Nanobody variants against Arabidopsis THO6

The target is THO complex subunit 6 (THO6) from Arabidopsis thaliana: MYGDATNWNEDEYRESILKEREIETRTVFRTAWAPPARISNPDAFVVASSDGTLAFHSLNSLVSQSASFGYSKGQDVMVAEPERVVRAHEGPAYDVKFYGEDEDALLLSCGDDGRVRGWKWREFAESDVSLHLKENHLKPLLELINPQHKGPWGALSPMPEINAMSVDPQSGSVFTAAGDSCAYCWDVESGKIKMTFKGHSDYLHTVVSRSSASQILTGSEDGTARIWDCKTGKCVKVIGSQDKKSRLRVSSMALDGSESWLVCGQGKNLALWNLPASECVQTIPIPAHVQDVMFDEKQILTVGAEPLLRRFDLNGALLSQIHCAPCSVFSISLHPAGVVAVGGYGGIVDVISQFGSHLCTFRSSSL

The starting binder is a nanobody of 119 residues: DVQLVESGGGLVQAGGSLRLSCAASGFTFDKYHMYWGRQAPGKGREWVSGIFKRGSRTFYADSVKGRFTISRDNAKNTLYLQMNNLKPEDTALYYCARYSRGDYSFDYWGQGTQVTVSS

Predicted complex (target, then binder):
Amino acid sequence: MYGDATNWNEDEYRESILKEREIETRTVFRTAWAPPARISNPDAFVVASSDGTLAFHSLNSLVSQSASFGYSKGQDVMVAEPERVVRAHEGPAYDVKFYGEDEDALLLSCGDDGRVRGWKWREFAESDVSLHLKENHLKPLLELINPQHKGPWGALSPMPEINAMSVDPQSGSVFTAAGDSCAYCWDVESGKIKMTFKGHSDYLHTVVSRSSASQILTGSEDGTARIWDCKTGKCVKVIGSQDKKSRLRVSSMALDGSESWLVCGQGKNLALWNLPASECVQTIPIPAHVQDVMFDEKQILTVGAEPLLRRFDLNGALLSQIHCAPCSVFSISLHPAGVVAVGGYGGIVDVISQFGSHLCTFRSSSL
Amino acid sequence: DVQLVESGGGLVQAGGSLRLSCAASGFTFDKYHMYWGRQAPGKGREWVSGIFKRGSRTFYADSVKGRFTISRDNAKNTLYLQMNNLKPEDTALYYCARYSRGDYSFDYWGQGTQVTVSS
């Protein structure tokens, strides 16, 4: 006697349908490769999503799950089970970074709730506890909380969101780009703000450290990027138009390994700067709004509001263009071995080999 | 030109309810946190409630927590305040205010709508 018809529960079925729809409506805002325990093979990475979760995935496990995924379910994209998931934030998680190089690294996240939270990566990655212990029992070691501001009439601001982080392991500082138009430098050990970078007229999208010069760079909705002296908190340079009618947000920035080249994603353009010369040497038009940029040595990787990963040289020549599964892409993560993870709309992550082939494509499951 | 136009005020008995609306124009509404404030006779202005630009987070002054609900419809450029279980001390001119993104202050507010709660 089969019990499947007699064990069917309409409420459980309805919950499963609602959960499936929730997975499909999520957005991946950031992926990050974990520090390798051994150097050469990319395996572990973390996905930060619009539901406020962080999910740890193993590429080996994803490839194994992908090999057993069949068309018999009628799904276009595999829903992958993470090795671990935590609810890190109320509201979206916008960024993740690793502080440190090995299993003693801290996994840091920031989000819409105005907080940075941190876990020991070793504890976060330890996945083979009982199923009950996987669920949100891991407490963060670190919590940084954005300041609220007093306004007129006794008002307090909402706690400003944290849109991006940059980590300087030499100083032990974390830099945050906040929704109150400020960037902050945090002392990780004390949890206190060491420096406030105030001058932008609109919220910040991105922050990048420039350790060689004791500087940070910020990109804002106000259409400018700014370079700041970390020791004084003073703005030393403003890049971009302050004309309100032509203001296009600076959505993403990256430095090359020498910290001499800066690429800025601004609207539908990449602007390439040589910082010692203080010159914009190239502007590369992009058909869609730029959402993330990075350097791979002297090459520029970019994604945006389109299903494409583009690669350019410093002269602006298009070197490659790879179709991505997310229809809008928010994150590029490059492993030293050349493997790239991209994430975006639909909760979709695409993992692409150094040769441009797709290793796996999946939706990250949560809860 | 930035405009904030409040409506929905009136006379109501204690224990009653009102819903205020604020029509916003002249700016990109969904880029701004929005507040309700009020000014009772003979008192200074005070904040009542605020809402995050995407509507995802709300916050309330202690005097109204649990009784008032702020909401927004970004498609209609409209801010709302649902006021339940009204008390005579809620009698005030209510206005919506736009929270400045660079200055920690309100940069625009409307003319307000009068709420009068009778005992």
């Amino acid at each position: 006697m089969y019990g499947d018809a007699t064990n069917w529960n309409e409420d459980e079925y309805r919950e499963s349908i609602l959960k499936e729809r929730e997975i499909e409506t999520r957005t991946v805002f950031r992926t990050a490769w974990a520090p390798p325990a051994r150097i050469s093979n990319p395996d572990a990475f973390v996905v930060a999503s619009s539901d406020g979760t962080l999910a740890f995935h193993s590429l080996n496990s994803l490839v194994s799950q992908s090999a057993s995924f069949g068309y018999s379910k009628g799904q276009d994209v595999m829903v992958a089970e993470p090795e671990r998931v935590v609810r890190a934030h109320e509201g979206p998680a916008y960024d993740v970074k690793f502080y440190g190089e090995d299993e003693d690294a801290l996994l840091l996240s920031c989000g819409d709730d105005g907080r940075v939270r941190g876990w020991k990566w070793r504890e976060f990655a330890e996945s083979d506890v009982s199923l009950h212990l996987k669920e949100n029992h891991l407490k963060p070691l670190l919590e940084l909380i954005n300041p609220q501001h007093k306004g007129p009439w006794g008002a307090l601001s909402p706690m400003p969101e944290i849109n991006a982080m940059s980590v300087d392991p030499q100083s032990g500082s974390v830099f945050t780009a906040a929704g109150d138009s400020c960037a902050y430098c945090w002392d990780v050990e004390s949890g206190k703000i060491k420096m406030t970078f105030k001058g932008h007229s609109d919220y910040l999208h991105t922050v990048v450290s420039r350790s060689s010069a004791s500087q940070i760079l910020t990109g804002s909705e106000d259409g400018t990027a700014r370079i700041w002296d970390c020791k004084t908190g003073k703005c030393v340079k403003v890049i971009g138009s302050q004309d309100k009618k032509s203001r296009l947000r600076v959505s993403s920035m990256a430095l090359d390994g020498s910290e001499s080249w800066l690429v800025c994603g601004q609207g539908k353009n990449l602007a390439l700067w040589n910082l010692p010369a203080s010159e914009c040497v190239q502007t590369i038009p992009i058909p869609a709004h730029v959402q993330d940029v990075m350097f791979d040595e002297k090459q520029i990787l970019t994604v945006g509001a389109e299903p494409l990963l583009r690669r350019f040289d410093l002269n602006g020549a298009l070197l490659s263009q790879i179709h991505c599964a997310p229809c809008s892409v928010f994150s590029i993560s490059l492993h030293p071995a050349g493997v790239v993870a991209v994430g975006g709309y639909g909760g979709i992550v695409d993992v692409i080999s150094q040769f441009g082939s797709h290793l796996c494509t999946f939706r990250s499951s949560s809860l | 030109d930035v405009q904030l136009v409040e409506s929905g005020g009136g006379l109501v008995q204690a224990g009653g309810s009102l819903r205020l609306s604020c029509a916003a124009s002249g700016f990109t509404f969904d880029k701004y946190h929005m507040y309700w404030g009020r000014q009772a006779p003979g008192k200074g202005r005070e904040w009542v409630s605020g809402i995050f630009k995407r509507g995802s987070r709300t916050f309330y002054a202690d005097s109204v927590k649990g009784r008032f609900t702020i909401s927004r419809d970004n498609a209609k450029n409209t801010l709302y305040l649902q006021m339940n279980n009204l008390k005579p001390e809620d009698t005030a001119l209510y206005y919506c205010a736009r929270y400045s993104r660079g200055d920690y202050s309100f940069d625009y507010w409307g003319q307000g709508t009068q709420v009068t709660v009778s005992s």

The site on THO6 is made mostly of loops. One stretch, from Gln148 to Glu161, is rich in glycine and proline and includes Trp153. The site also takes in the acidic Glu90, Asp112 and Asp113, and a patch around Asp202 and Tyr203. Residues are numbered sequentially along each chain, without an antibody numbering scheme.

All structures and binding outcomes here are computed, and none has been measured. Each step is compared with the best design so far, called the baseline. At first that is the starting nanobody, which cannot be placed on the target with confidence.

The first step changes binder Lys53 to Thr in CDR2 and Ser105 to Val in CDR3. Neither old residue has contacts we can trust. Predicted binding is reduced, and the edits are dropped. The variant has no reliable placement either, so the structures cannot say why, or which edit is responsible.

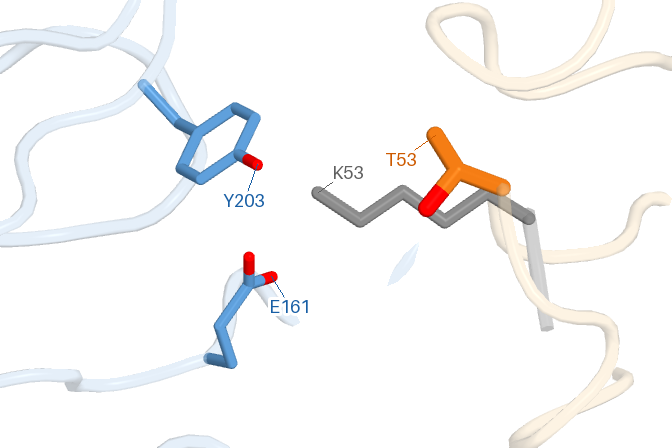
Binder Lys53 to Thr, with the old side chain in gray, the new one in orange, and target Glu161 and Tyr203 in blue. In every panel, a dashed line is a polar contact in that particular model; the text counts only contacts that most of the models share.

The second step changes Ser105 to Trp alone, with the serine's partners still unknown. The edit is predicted to be neutral and is not kept. The tryptophan is modelled against target His149 through Pro152 and Ala155 through Ser157. A large ring can evidently lie along this loop, and the contacts do not explain why that brings no gain.

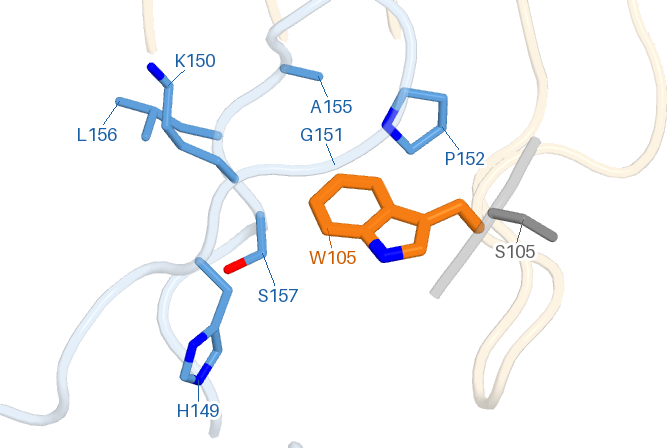
Binder Ser105 to Trp beside target His149 to Pro152 and Ala155 to Ser157, with the old binder overlaid on the new pose.

The third step pairs Tyr35 to Arg in CDR1 with Tyr104 to Gly in CDR3, again with no dependable contacts for the old residues. The result is a poorer predicted binder, so the starting design stays. Its position on the target remains uncertain. Losing aromatic surface could matter, as could the added charge or a more flexible CDR3, but these cannot be separated.

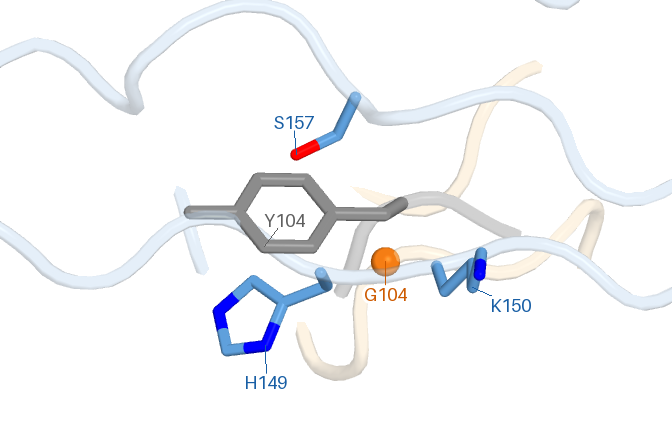
Binder Tyr104 to Gly near target His149, Lys150 and Ser157, with the old binder overlaid on the new pose.

The fourth step changes Phe52 to Lys in CDR2 and Ser105 to Thr, both from the same unsettled starting pose. Predicted binding is slightly improved, and this variant becomes the baseline. Binder Lys52 forms salt bridges with target Asp112 and Glu161 and hydrogen bonds to the backbone of Asp112 and Met159, while binder Thr105 rests on target Pro152. An amine plausibly suits this cluster of carboxylates and carbonyls better than a phenyl ring does, though the small gain belongs to the edits as a pair.

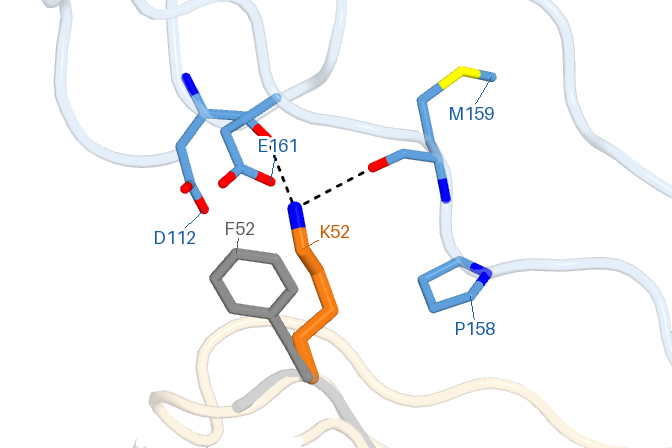
Binder Phe52 to Lys, with target Asp112, Pro158, Met159 and Glu161.

The fifth step changes Phe106 to Tyr in CDR3, where the phenylalanine lies against target Pro152 and Trp153. The predicted effect is negative, and Phe106 is retained. With just a hydroxyl added, the binder can no longer be placed reliably. One reading is that the ring sits in a snug, nonpolar space with no room or hydrogen-bonding partner for that group.

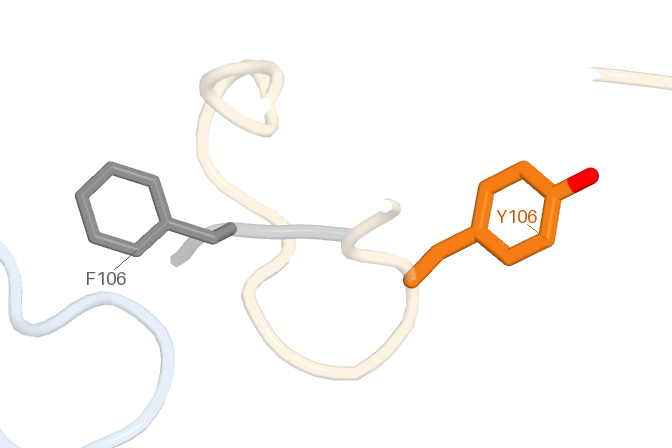
Binder Phe106 to Tyr, with the old binder overlaid on the new pose.

The sixth step changes Thr105 to Pro, replacing a CDR3 side chain that touches target Pro152. This is predicted to be strongly deleterious, and the baseline stands. No trustworthy pose remains to inspect. Proline restricts the backbone and removes an amide hydrogen, so it may distort CDR3 right beside Phe106. A backbone effect would also fit the earlier tolerance of the much larger tryptophan here.

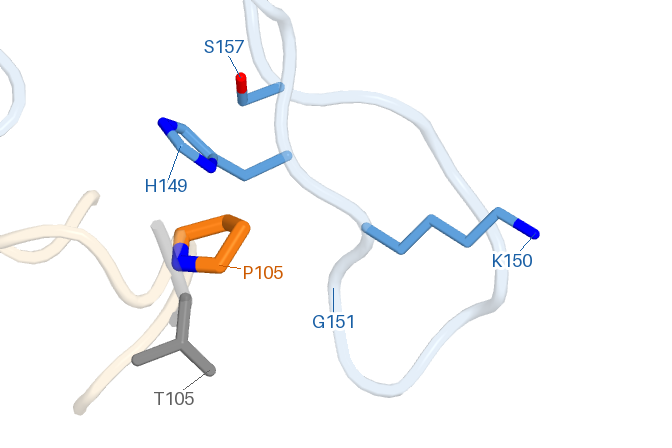
Binder Thr105 to Pro near target His149, Lys150, Gly151 and Ser157, with the old binder overlaid on the new pose.

The seventh step changes Ser56 to Asn in CDR2, where the serine hydrogen bonds to target Asp112. Predicted binding is essentially unchanged, so serine stays. The asparagine only grazes Asp112. Binder Lys52 loses its salt bridge and backbone hydrogen bond to that residue, and binder Tyr35 comes off target Pro158. Meanwhile the backbone of binder Gly102 gains a hydrogen bond to target Ser181, which may offset some of those losses.

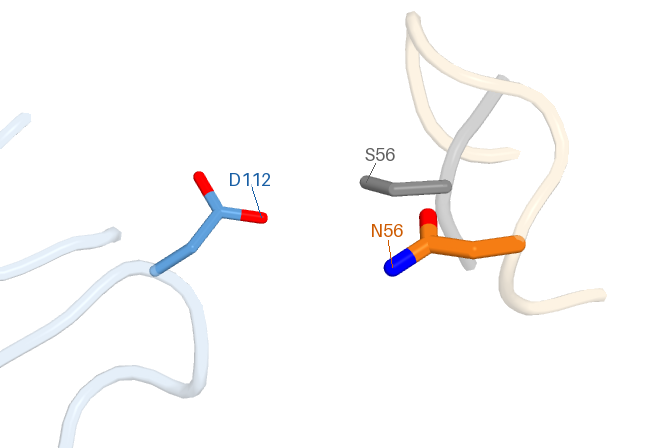
Binder Ser56 to Asn, with target Asp112.

The eighth step combines Ala97 to Trp with Phe106 to Met, both in CDR3. The alanine touches target Trp153, and the phenylalanine touches both Pro152 and Trp153. The variant is predicted to bind more weakly and is set aside. Its pose is too uncertain to assign contacts. A bulky residue at 97 may crowd the space that target Trp153 occupies, and methionine lacks the flat face of phenylalanine, but either edit could be the cause.

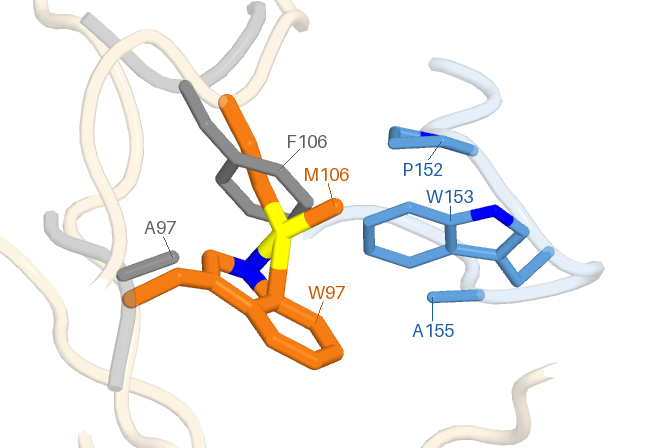
Binder Ala97 to Trp and Phe106 to Met, with target Pro152, Trp153 and Ala155.

The ninth step changes Arg57 to His and Phe59 to Tyr in CDR2. The arginine makes a salt bridge with target Glu90, and the phenylalanine sits on target Pro158. Together the edits give a better predicted binder, and both are carried forward. His57 fits against target Glu90, Asp112 and Asp113, with hydrogen bonds to Asp112 and the Glu90 backbone. Tyr59 keeps the Pro158 contact and adds a hydrogen bond to the backbone of target Met159. Close packing and hydrogen bonding seem to outweigh the lost salt bridge, although neither edit is tested alone.

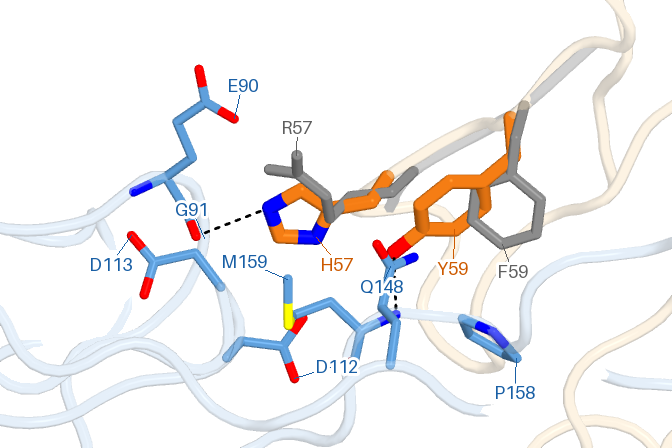
Binder Arg57 to His and Phe59 to Tyr, with target residues including Glu90, Asp112, Asp113, Pro158 and Met159.

The tenth step changes Tyr99 to Val in CDR3, where the tyrosine lies over target Ser157 and Pro158. Predicted binding is slightly reduced, and the edit is not kept. Valine makes no consistent contact with the target, probably because it is too short. Binder Ala97 also loses target Trp153, and binder Arg101 no longer packs against target Asp202. New contacts may soften the cost: binder Trp47 meets target Leu156, binder Arg54 meets target Pro92, and binder His57 gains a hydrogen bond to target Glu90.

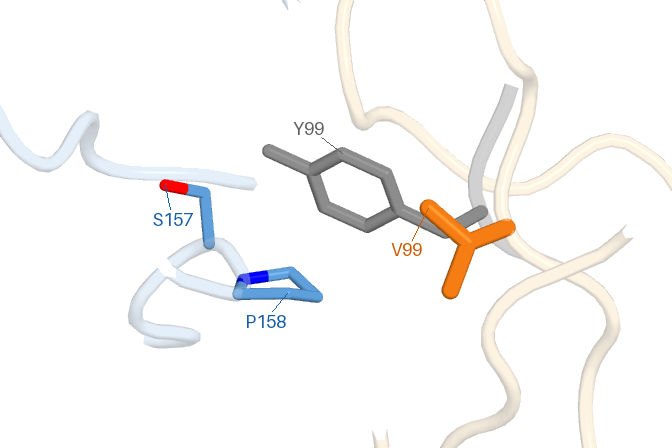
Binder Tyr99 to Val, with target Ser157 and Pro158.

The eleventh step changes Tyr99 to Trp, starting from the same contacts with target Ser157 and Pro158. This variant is predicted to bind far more tightly and becomes the baseline. The indole keeps those contacts and extends to target Gly151 and Pro152. Binder Thr105 regains its contact with Pro152, and binder Arg54 settles against target Pro92. The likely reason for the gain is that the fused ring is broad enough to span the loop from Pro152 to Pro158, and proline rings pair well with aromatic faces.

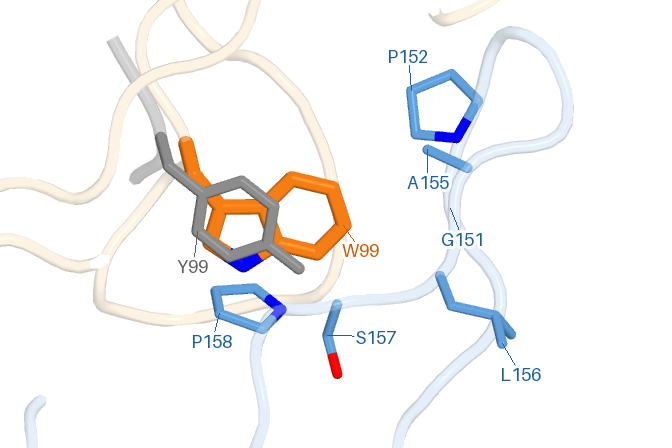
Binder Tyr99 to Trp, with target Gly151, Pro152 and Ala155 to Pro158.

The twelfth step changes Lys31 to Met in CDR1 and Trp99 to Met. The lysine has no persistent partner, while the tryptophan covers target Gly151, Pro152, Ser157 and Pro158. The predicted effect is strongly negative, and both edits are dropped. Met99 reaches only Pro158, and Met31 just brushes target Tyr203 and Glu221. Among other shifts, binder Trp47 leaves target Trp153 and binder Thr105 leaves Pro152. Loss of the broad ring is the likelier cause, given the other variants at 99, but a contribution from position 31 cannot be excluded.

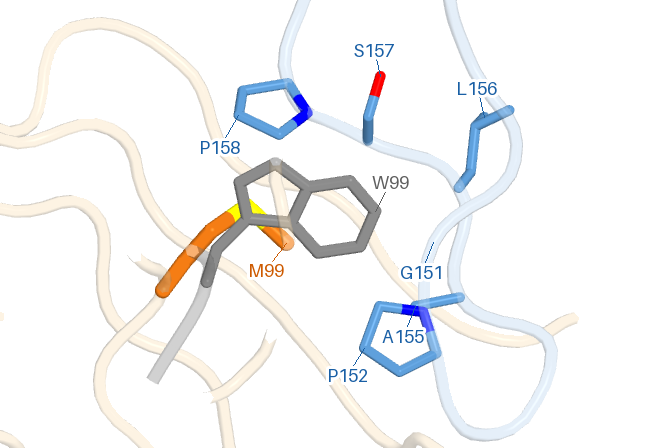
Binder Trp99 to Met, with target Gly151, Pro152 and Ala155 to Pro158.

The thirteenth step changes Thr105 to Ile and Phe106 to Ala. Both old residues touch target Pro152, and the phenylalanine also meets Trp153. This is a much poorer predicted binder, so the baseline holds. Ile105 finds no lasting contact, and Ala106 keeps only Pro152. Binder Trp47 loses its packing on target Trp153, while binder Tyr35 trades target Leu156 and Pro158 for Trp153. This looks like a rearrangement around the space the phenyl ring leaves, though the isoleucine may share the blame.

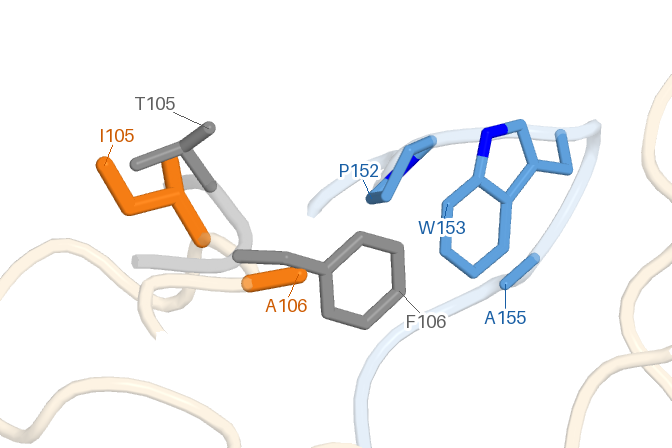
Binder Thr105 to Ile and Phe106 to Ala, with target Pro152, Trp153 and Ala155.

The fourteenth step changes Phe106 to Asn alone, again replacing the ring that meets target Pro152 and Trp153. Predicted binding is greatly reduced, and phenylalanine stays. The asparagine touches only Pro152. Binder Tyr35 makes the same trade as in the previous step, and binder Trp47 loses its main-chain hydrogen bond with target Trp153. An edit at 106 is therefore enough for a large predicted loss, probably because a small polar amide cannot replace a hydrophobic wall beside Trp153.

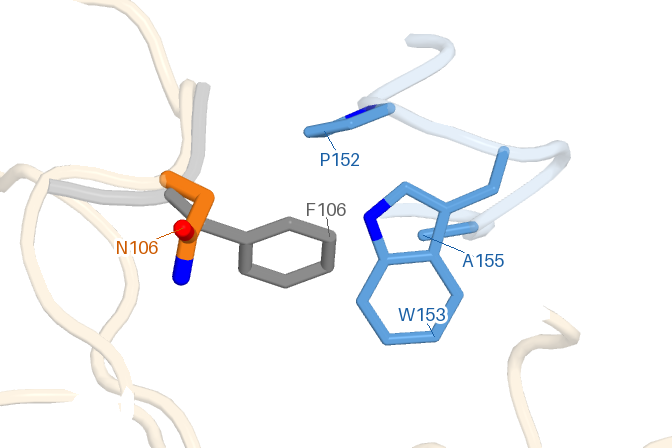
Binder Phe106 to Asn, with target Pro152, Trp153 and Ala155.

The best design of the series is the one from the eleventh step, carrying Phe52 to Lys, Arg57 to His, Phe59 to Tyr, Tyr99 to Trp and Ser105 to Thr. It is a far better predicted binder than the start, and its interface is modelled with confidence.

Its sequence is: DVQLVESGGGLVQAGGSLRLSCAASGFTFDKYHMYWGRQAPGKGREWVSGIKKRGSHTYYADSVKGRFTISRDNAKNTLYLQMNNLKPEDTALYYCARWSRGDYTFDYWGQGTQVTVSS

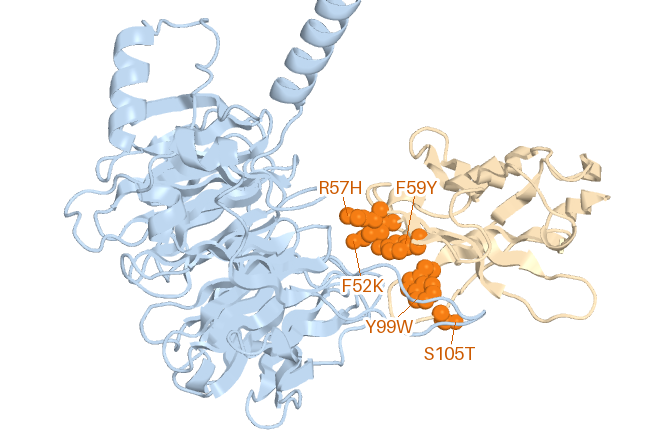
The whole final complex, with the target in pale blue, the binder in pale orange, and side chains that differ from the start as orange spheres.

The predictions favor a binder that surrounds the target loop from Gly151 to Pro158 with aromatic side chains. The clearest evidence is for tryptophan at binder position 99, spanning target Pro152 and Pro158, and phenylalanine at 106, against Pro152 and Trp153. Binder Ala97 and the framework residues Arg45, Trp47, Tyr95 and Trp109 complete the enclosure of target Trp153, while binder His33, Tyr35 and Tyr59 gather around target Pro158.

Toward the acidic part of the site, the predictions favor a polar, partly basic CDR2: lysine at 52 between target Asp112 and Glu161, histidine at 57 by target Glu90, and tyrosine at 59 reaching the target backbone. These preferences, like threonine at 105, rest on paired edits. Binder Lys53 and Arg101 add modelled salt bridges to target Glu161 and Asp202, respectively. The predictions disfavor proline at 105, smaller nonaromatic residues at 99, and either a hydroxyl or the loss of the ring at 106.